# Mutating a minibinder against thioredoxin

Our target is thioredoxin.

Target sequence: MSVINVDDKSFNEKILNSKEPVLCDFWAEWCGPCKQIAPILKELAEEYSEKIKIAKINIDENPEIPSKYGIMSIPTLILFNKGQMVGTQIGLLEKSFLASWIDENI

Starting minibinder: DEEILRAYAEEAERKKKEVLEKAEREGINVPELLSSSEAADAYFLVKTSLYEVKEATMENVEAKMREFERNLEEFWETLEELR

The two are predicted to dock like this:
Amino acid sequence: MSVINVDDKSFNEKILNSKEPVLCDFWAEWCGPCKQIAPILKELAEEYSEKIKIAKINIDENPEIPSKYGIMSIPTLILFNKGQMVGTQIGLLEKSFLASWIDENI
Amino acid sequence: DEEILRAYAEEAERKKKEVLEKAEREGINVPELLSSSEAADAYFLVKTSLYEVKEATMENVEAKMREFERNLEEFWETLEELR
């Protein structure tokens, strides 16, 4: 399972209305730390297939959702379950930490 | 008034462009510095607050502009520290 691209228009359908929990990555092309976490998220998307979906939203192209959620730093990872925020992680994080955090909140 | 709100948005864009042009004139490699979390966060706040100016109302546009200007100043200071 690959990381799903979402935009301001598809966020409600793909994230908030998802039947599965969704980990959403707020990122930008110019953000070095965002690019460093990307391969980790790709691995998690494969490993957590059938348990969660992993999505990403480019904040340069999609400014509405980041503003709505008060995002102040990137990368920011928000875990959604049944349309509600169940957790937030900010910055570059190790894969083992993210995996444990996901397991605790799904 | 729509014309007033548009003028604020245009001025905010102009100020952001001026900072980036100033960095270029002084030989600051902004793309390279954005590899750091400190610069990336500062620039992200500039972009987010610029969006908020563009979506502002007559009631809050002055406050949103001041927040944008503060973020832009902090971004410049971050570039200076990291250069």
């Amino acid at each position: 399972m690959s990381v799903i691209n979402v935009d301001d228009k598809s966020f409600n359908e793909k994230i908030l209305n998802s039947k599965e929990p969704v980990l959403c990555d707020f990122w930008a092309e110019w953000c070095g730390p965002c690019k460093q976490i990307a391969p980790i998220l790709k691995e998690l998307a494969e490993e957590y297939s059938e348990k969660i979906k992993i999505a990403k939203i480019n904040i340069d192209e999609n400014p509405e959702i980041p503003s709505k959620y008060g995002i102040m730093s990137i990368p920011t990872l928000i875990l959604f379950n049944k349309g509600q925020m169940v957790g937030t992680q900010i910055g570059l994080l190790e894969k083992s930490f993210l995996a444990s955090w996901i397991d605790e909140n799904i | 008034d729509e014309e007033i709100l548009r003028a604020y948005a245009e001025e905010a864009e102009r100020k952001k462009k001026e900072v980036l042009e100033k960095a270029e004139r002084e030989g600051i490699n902004v793309p390279e510095l954005l590899s750091s979390s400190e610069a990336a966060d500062a620039y992200f706040l500039v972009k987010t607050s610029l969006y908020e100016v563009k979506e502002a109302t007559m009631e809050n546009v002055e406050a949103k502009m001041r927040e944008f200007e503060r973020n832009l100043e902090e971004f410049w200071e971050t570039l200076e520290e990291l250069r």

Every structure and binding outcome we discuss is computed rather than measured.

## Trial 1: K47G

We alter the binder by K47G, and its predicted grip on the target loosens greatly. The binder's Lys47, on helix 3, lies against the target's Trp30 and forms a salt bridge with its Asp60. Glycine has no side chain for either job, and the variant cannot be placed reliably. We keep the starting design as the parent sequence.

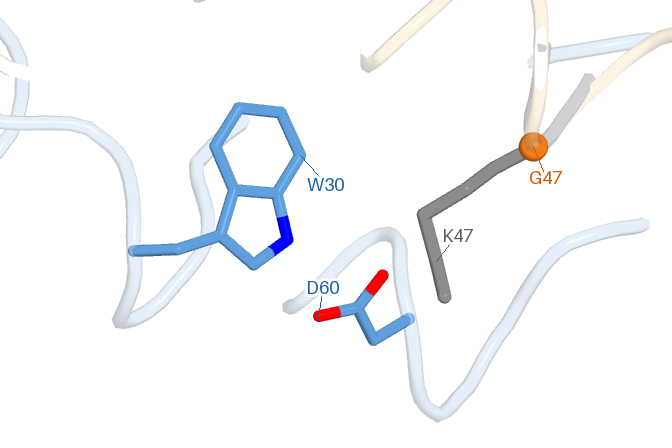
K47G, with the old side chain in gray, the new residue in orange, and the target's Trp30 and Asp60 in blue. The close-ups each come from a single predicted structure, whose polar contacts are dashed; the discussion ignores those that don't recur across predictions.

## Trial 2: F44W

Let's talk about F44W. It is predicted to hurt binding badly. The binder's Phe44 nestles among the target's Ile59, Ile71, Met72, Ser73 and Ile74, a largely hydrophobic patch. With tryptophan, no dependable arrangement emerges, perhaps because the larger ring doesn't fit.

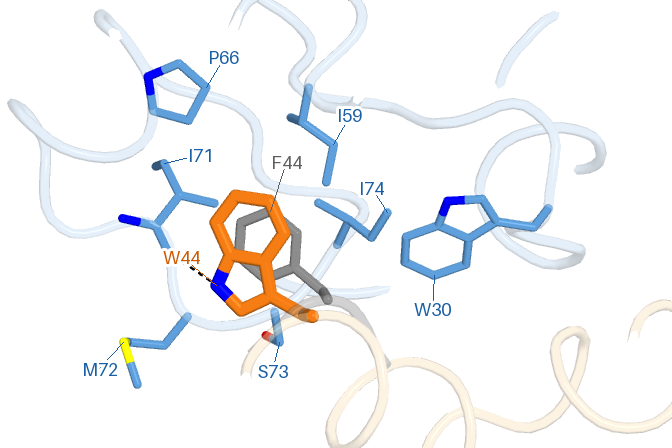
F44W, with target residues including Ile59, Ile71, Met72 and Ile74.

## Trial 3: L45F

The L45F change seems to hurt predicted binding. The binder's Leu45 rests on the target's Met72, one greasy side chain against another. Phenylalanine is greasy too, so its bulk or flat shape may be the trouble, though the modelled complex is too uncertain to tell.

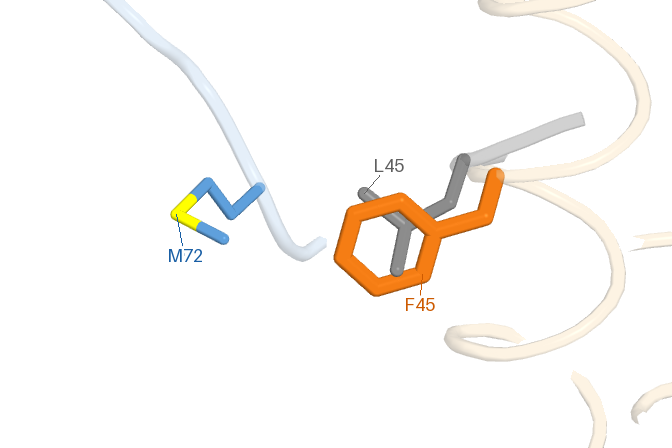
L45F beside the target's Met72.

## Trial 4: F44I

What F44I produces is much weaker predicted binding. Isoleucine keeps the position hydrophobic, yet the binder finds no clear seat on the target. Since larger and smaller replacements both lose, we can infer that the patch around the target's Ile59 and Ile74 suits phenylalanine's particular shape.

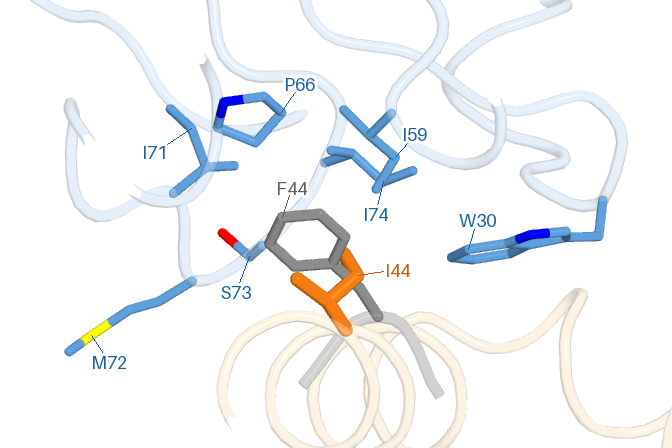
F44I, with target residues including Ile59, Ile71, Met72 and Ile74.

## Trial 5: S35Q

The S35Q variant is predicted to bind far more tightly than the parent sequence. The binder's Ser35, on helix 2, only grazes the target's Gly32 and Pro33, whereas glutamine settles against Gly32. Its extra length probably closes a gap. We carry S35Q forward.

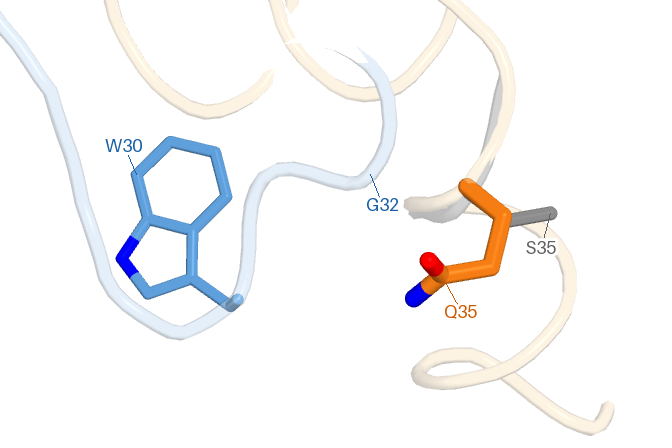
S35Q near the target's Trp30 and Gly32.

## Trial 6: L34H

We alter the new parent sequence by L34H, and its modelled grip becomes far looser. The binder's Leu34 leans on the target's Trp30, while its backbone hydrogen-bonds to the backbone of the target's Gly32. Histidine leaves the placement uncertain; a polar ring may be a poor substitute for leucine here.

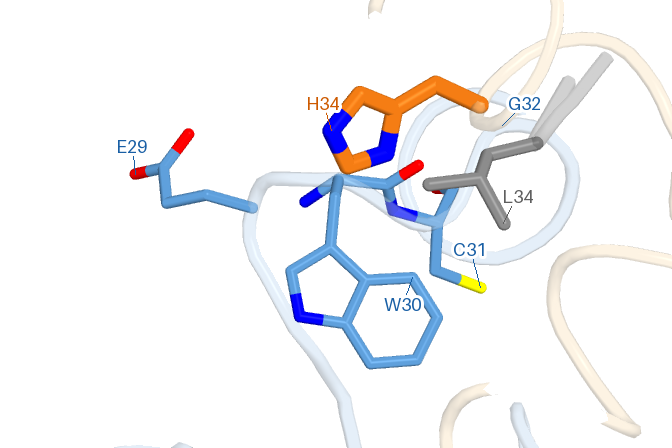
L34H laid onto the earlier design's pose, with the target's Glu29, Trp30, Cys31 and Gly32.

## Trial 7: S37W

Now consider S37W. It does great harm to predicted binding. The binder's Ser37 just brushes the target's Pro33, while tryptophan presses against that proline and reaches the target's Ile90 and Gly91. These added contacts don't explain the loss, but they remind us that touching more of the target need not help.

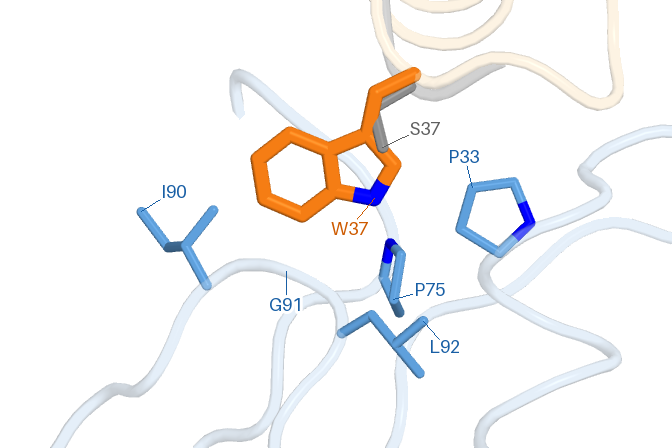
S37W, with target residues including Pro33, Ile90 and Gly91.

## Trial 8: L34P

The L34P change seems, by prediction, to hurt severely. No trustworthy complex forms in the model. Proline lacks leucine's reach toward the target's Trp30, and it constrains the backbone, which could distort helix 2 and disturb the hydrogen bond to the target's Gly32.

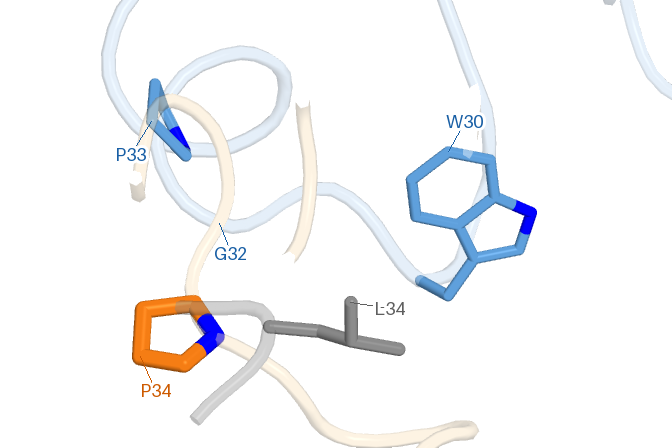
L34P laid onto the earlier design's pose, with the target's Trp30, Gly32 and Pro33.

## Trial 9: K47N

What K47N gives us is far weaker computed binding. Asparagine scarcely reaches the target's Trp30 and Asp60, and the salt bridge is gone. Being polar is apparently not enough when the side chain is short and uncharged.

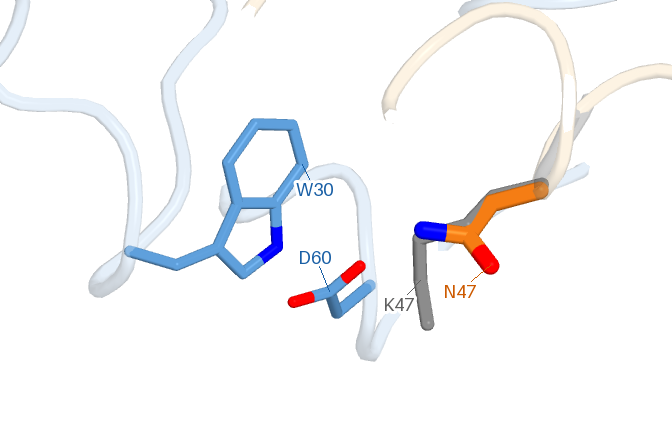
K47N with the target's Trp30 and Asp60.

## Trial 10: Y51H

The Y51H variant is expected to bind less tightly than the parent sequence. The binder's Tyr51 lies across Pro63, Glu64 and Ser67 on a target helix. Histidine retains only the proline contact, so the smaller ring probably covers too little of that surface.

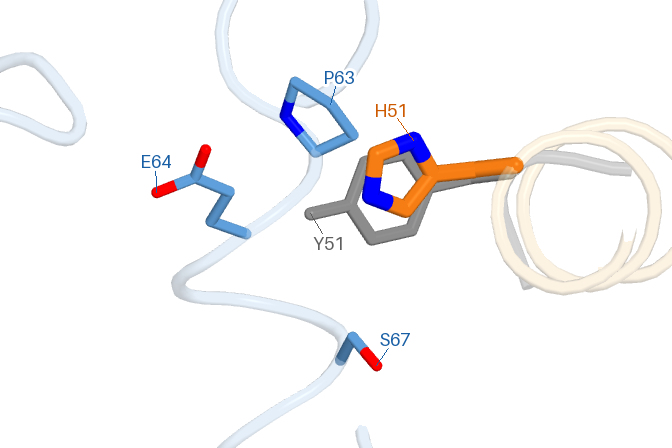
Y51H with the target's Pro63, Glu64 and Ser67.

## Trial 11: Q35M

We change the binder by Q35M, and its predicted hold weakens. Glutamine and methionine both sit against the target's Gly32, so the contacts don't account for the difference. Their lengths are similar, which suggests that glutamine's polar tip matters as well as its reach.

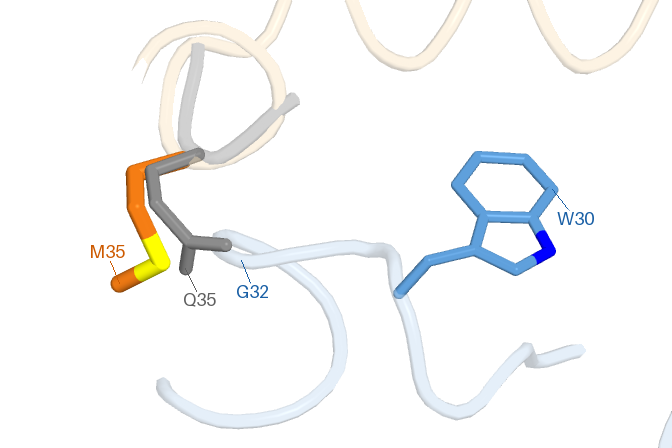
Q35M near the target's Trp30 and Gly32.

## Trial 12: Y43L

Let's turn to Y43L. It helps predicted binding. Leucine keeps the contact that tyrosine makes with the target's Trp30, and the binder's Ala40 now meets the target's Cys31. Perhaps the smaller side chain lets helix 3 settle closer. Y43L joins S35Q in the parent sequence.

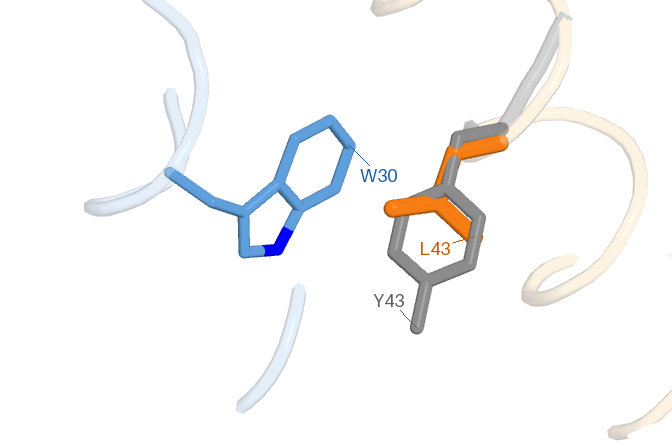
Y43L beside the target's Trp30.

## Trial 13: F44W

The F44W change, now made in this updated parent sequence, seems to hurt predicted binding greatly. Once again, phenylalanine's fit against the target's hydrophobic patch gives way to an uncertain placement. The mutations we carry apparently do nothing to accommodate tryptophan.

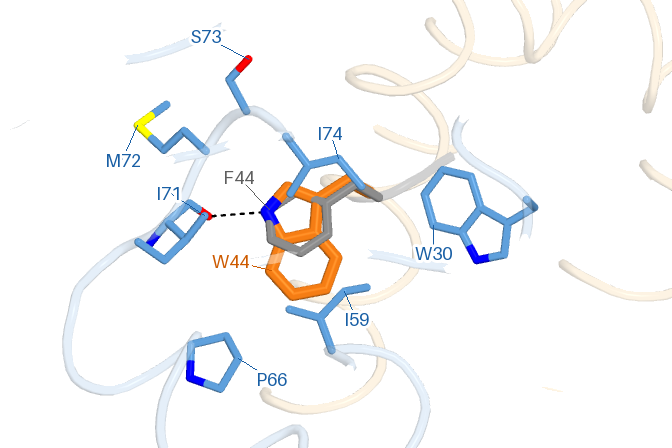
F44W, with target residues including Ile59, Pro66, Met72 and Ile74.

## Trial 14: K47H

What K47H produces in the model is much weaker binding. Histidine touches the target's Ile59 and Asp60 and hydrogen-bonds to the backbone of that isoleucine. But it gives up the salt bridge and the contact with the target's Trp30, and the new interactions seem not to compensate.

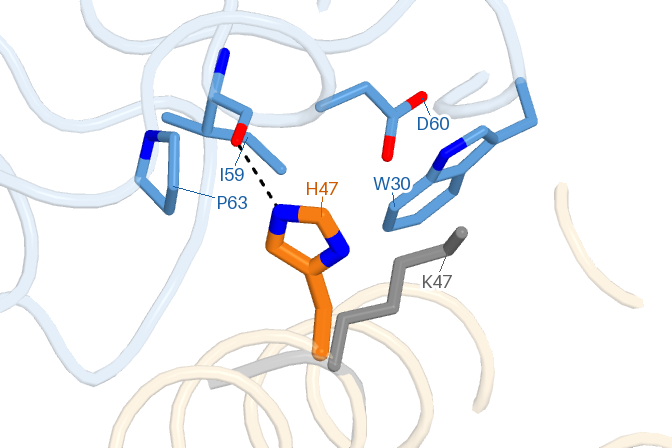
K47H with the target's Trp30, Ile59, Asp60 and Pro63.

## Trial 15: K47A

The K47A variant is predicted to bind far less tightly than the parent sequence. Alanine loses the target's Trp30 and makes only a glancing contact with its Asp60. Because alanine suits helices well, this points to lysine's reach and charge, rather than helix stability, as what the replacements lack.

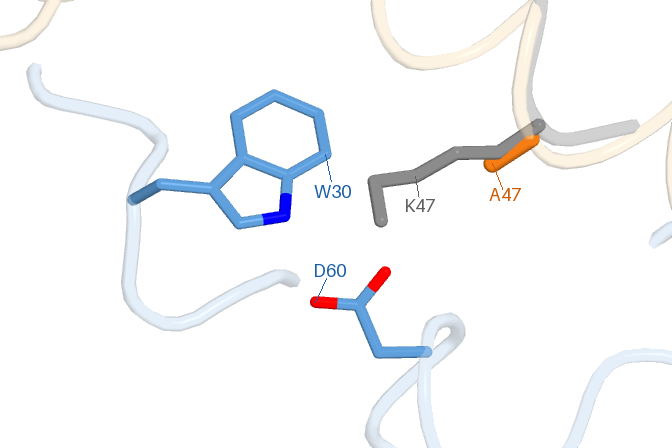
K47A with the target's Trp30 and Asp60.

## Trial 16: A40E

We alter the binder by A40E, and its computed grip slackens sharply. The binder's small Ala40 tucks against the target's Cys31. With glutamate, we get no reliable picture of the complex. A longer, charged side chain probably crowds this spot or is shut away from water.

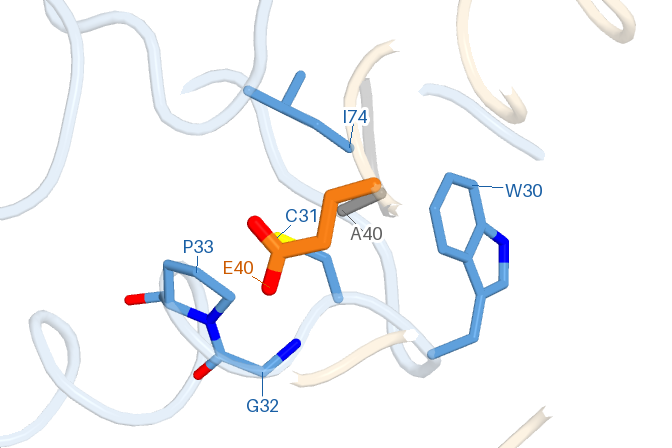
A40E laid onto the earlier design's pose, with target residues including Trp30, Cys31 and Ile74.

## Trial 17: L34E

Let's look at L34E. It is predicted to damage binding heavily. The mutation puts a charge where leucine meets the target's Trp30, and the binder's position becomes doubtful. Taken with histidine and proline, it suggests a need for a nonpolar side chain that also suits the helical backbone.

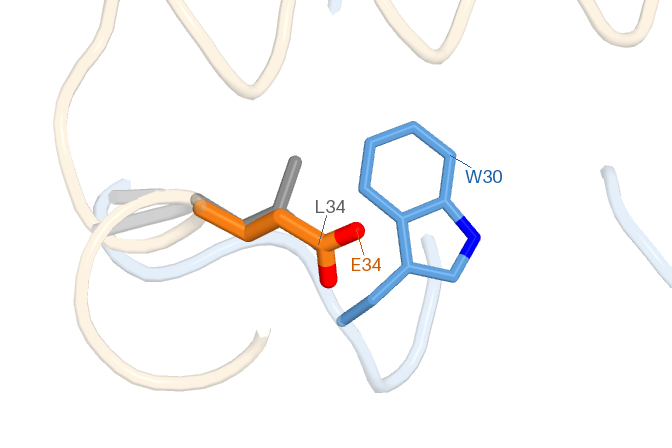
L34E beside the target's Trp30.

## Trial 18: T48R

The T48R change seems to help predicted binding a great deal. The binder's Thr48 has no consistent contact with the target. Arginine stretches along the target's Ser67, Gly70 and Ile71 and hydrogen-bonds to the backbone of Gly70 and Ile71. Its length likely brings hydrogen-bond donors to a loop that threonine cannot reach. We keep T48R.

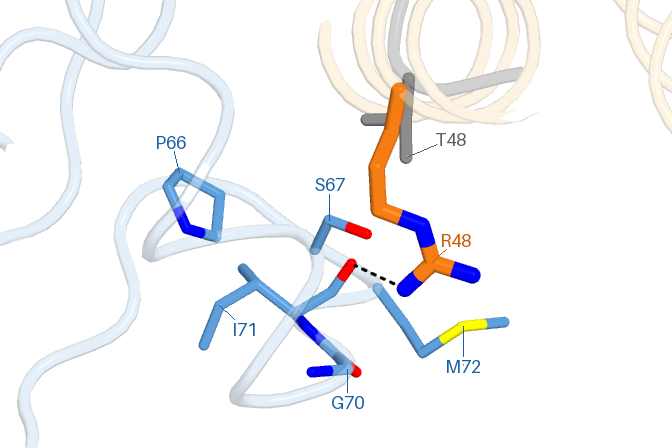
T48R, with target residues including Ser67, Gly70 and Ile71.

## S35Q, Y43L and T48R together

The best design overall carries these three mutations and is predicted to bind far better than the start, with a confidently modelled interface.

Final sequence: DEEILRAYAEEAERKKKEVLEKAEREGINVPELLQSSEAADALFLVKRSLYEVKEATMENVEAKMREFERNLEEFWETLEELR

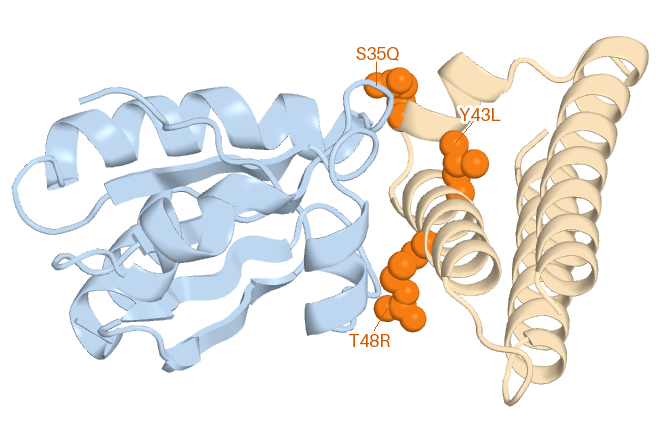
The whole final complex, with the target in pale blue, the binder in pale orange, and the side chains changed by S35Q, Y43L and T48R as orange spheres.

So what does thioredoxin want from a binder? The predictions favor a closely fitted hydrophobic center. The binder's Phe44 occupies the patch around the target's Ile59, Ile71 and Ile74. Leucines at binder positions 34 and 43 meet the target's Trp30, another at 45 meets its Met72, and a small alanine at 40 fits against its Cys31.

Around that center, they favor polar side chains that reach their partners. The binder's Lys47 pairs with the target's Asp60, its Arg48 bonds to the target's loop backbone, its Gln35 meets the target's Gly32, and its Tyr51 covers the helix around the target's Pro63. The binder's Asp41 also hydrogen-bonds to the target's Ser73 and Ile74, and its Glu52 to the target's Ser67, though no trial tests either.

The predictions argue against resizing the binder's Phe44, giving up its Lys47, or putting a polar residue or proline at 34. They also disfavor tryptophan at 37, glutamate at 40 and, less strongly, methionine at 35, phenylalanine at 45 and histidine at 51.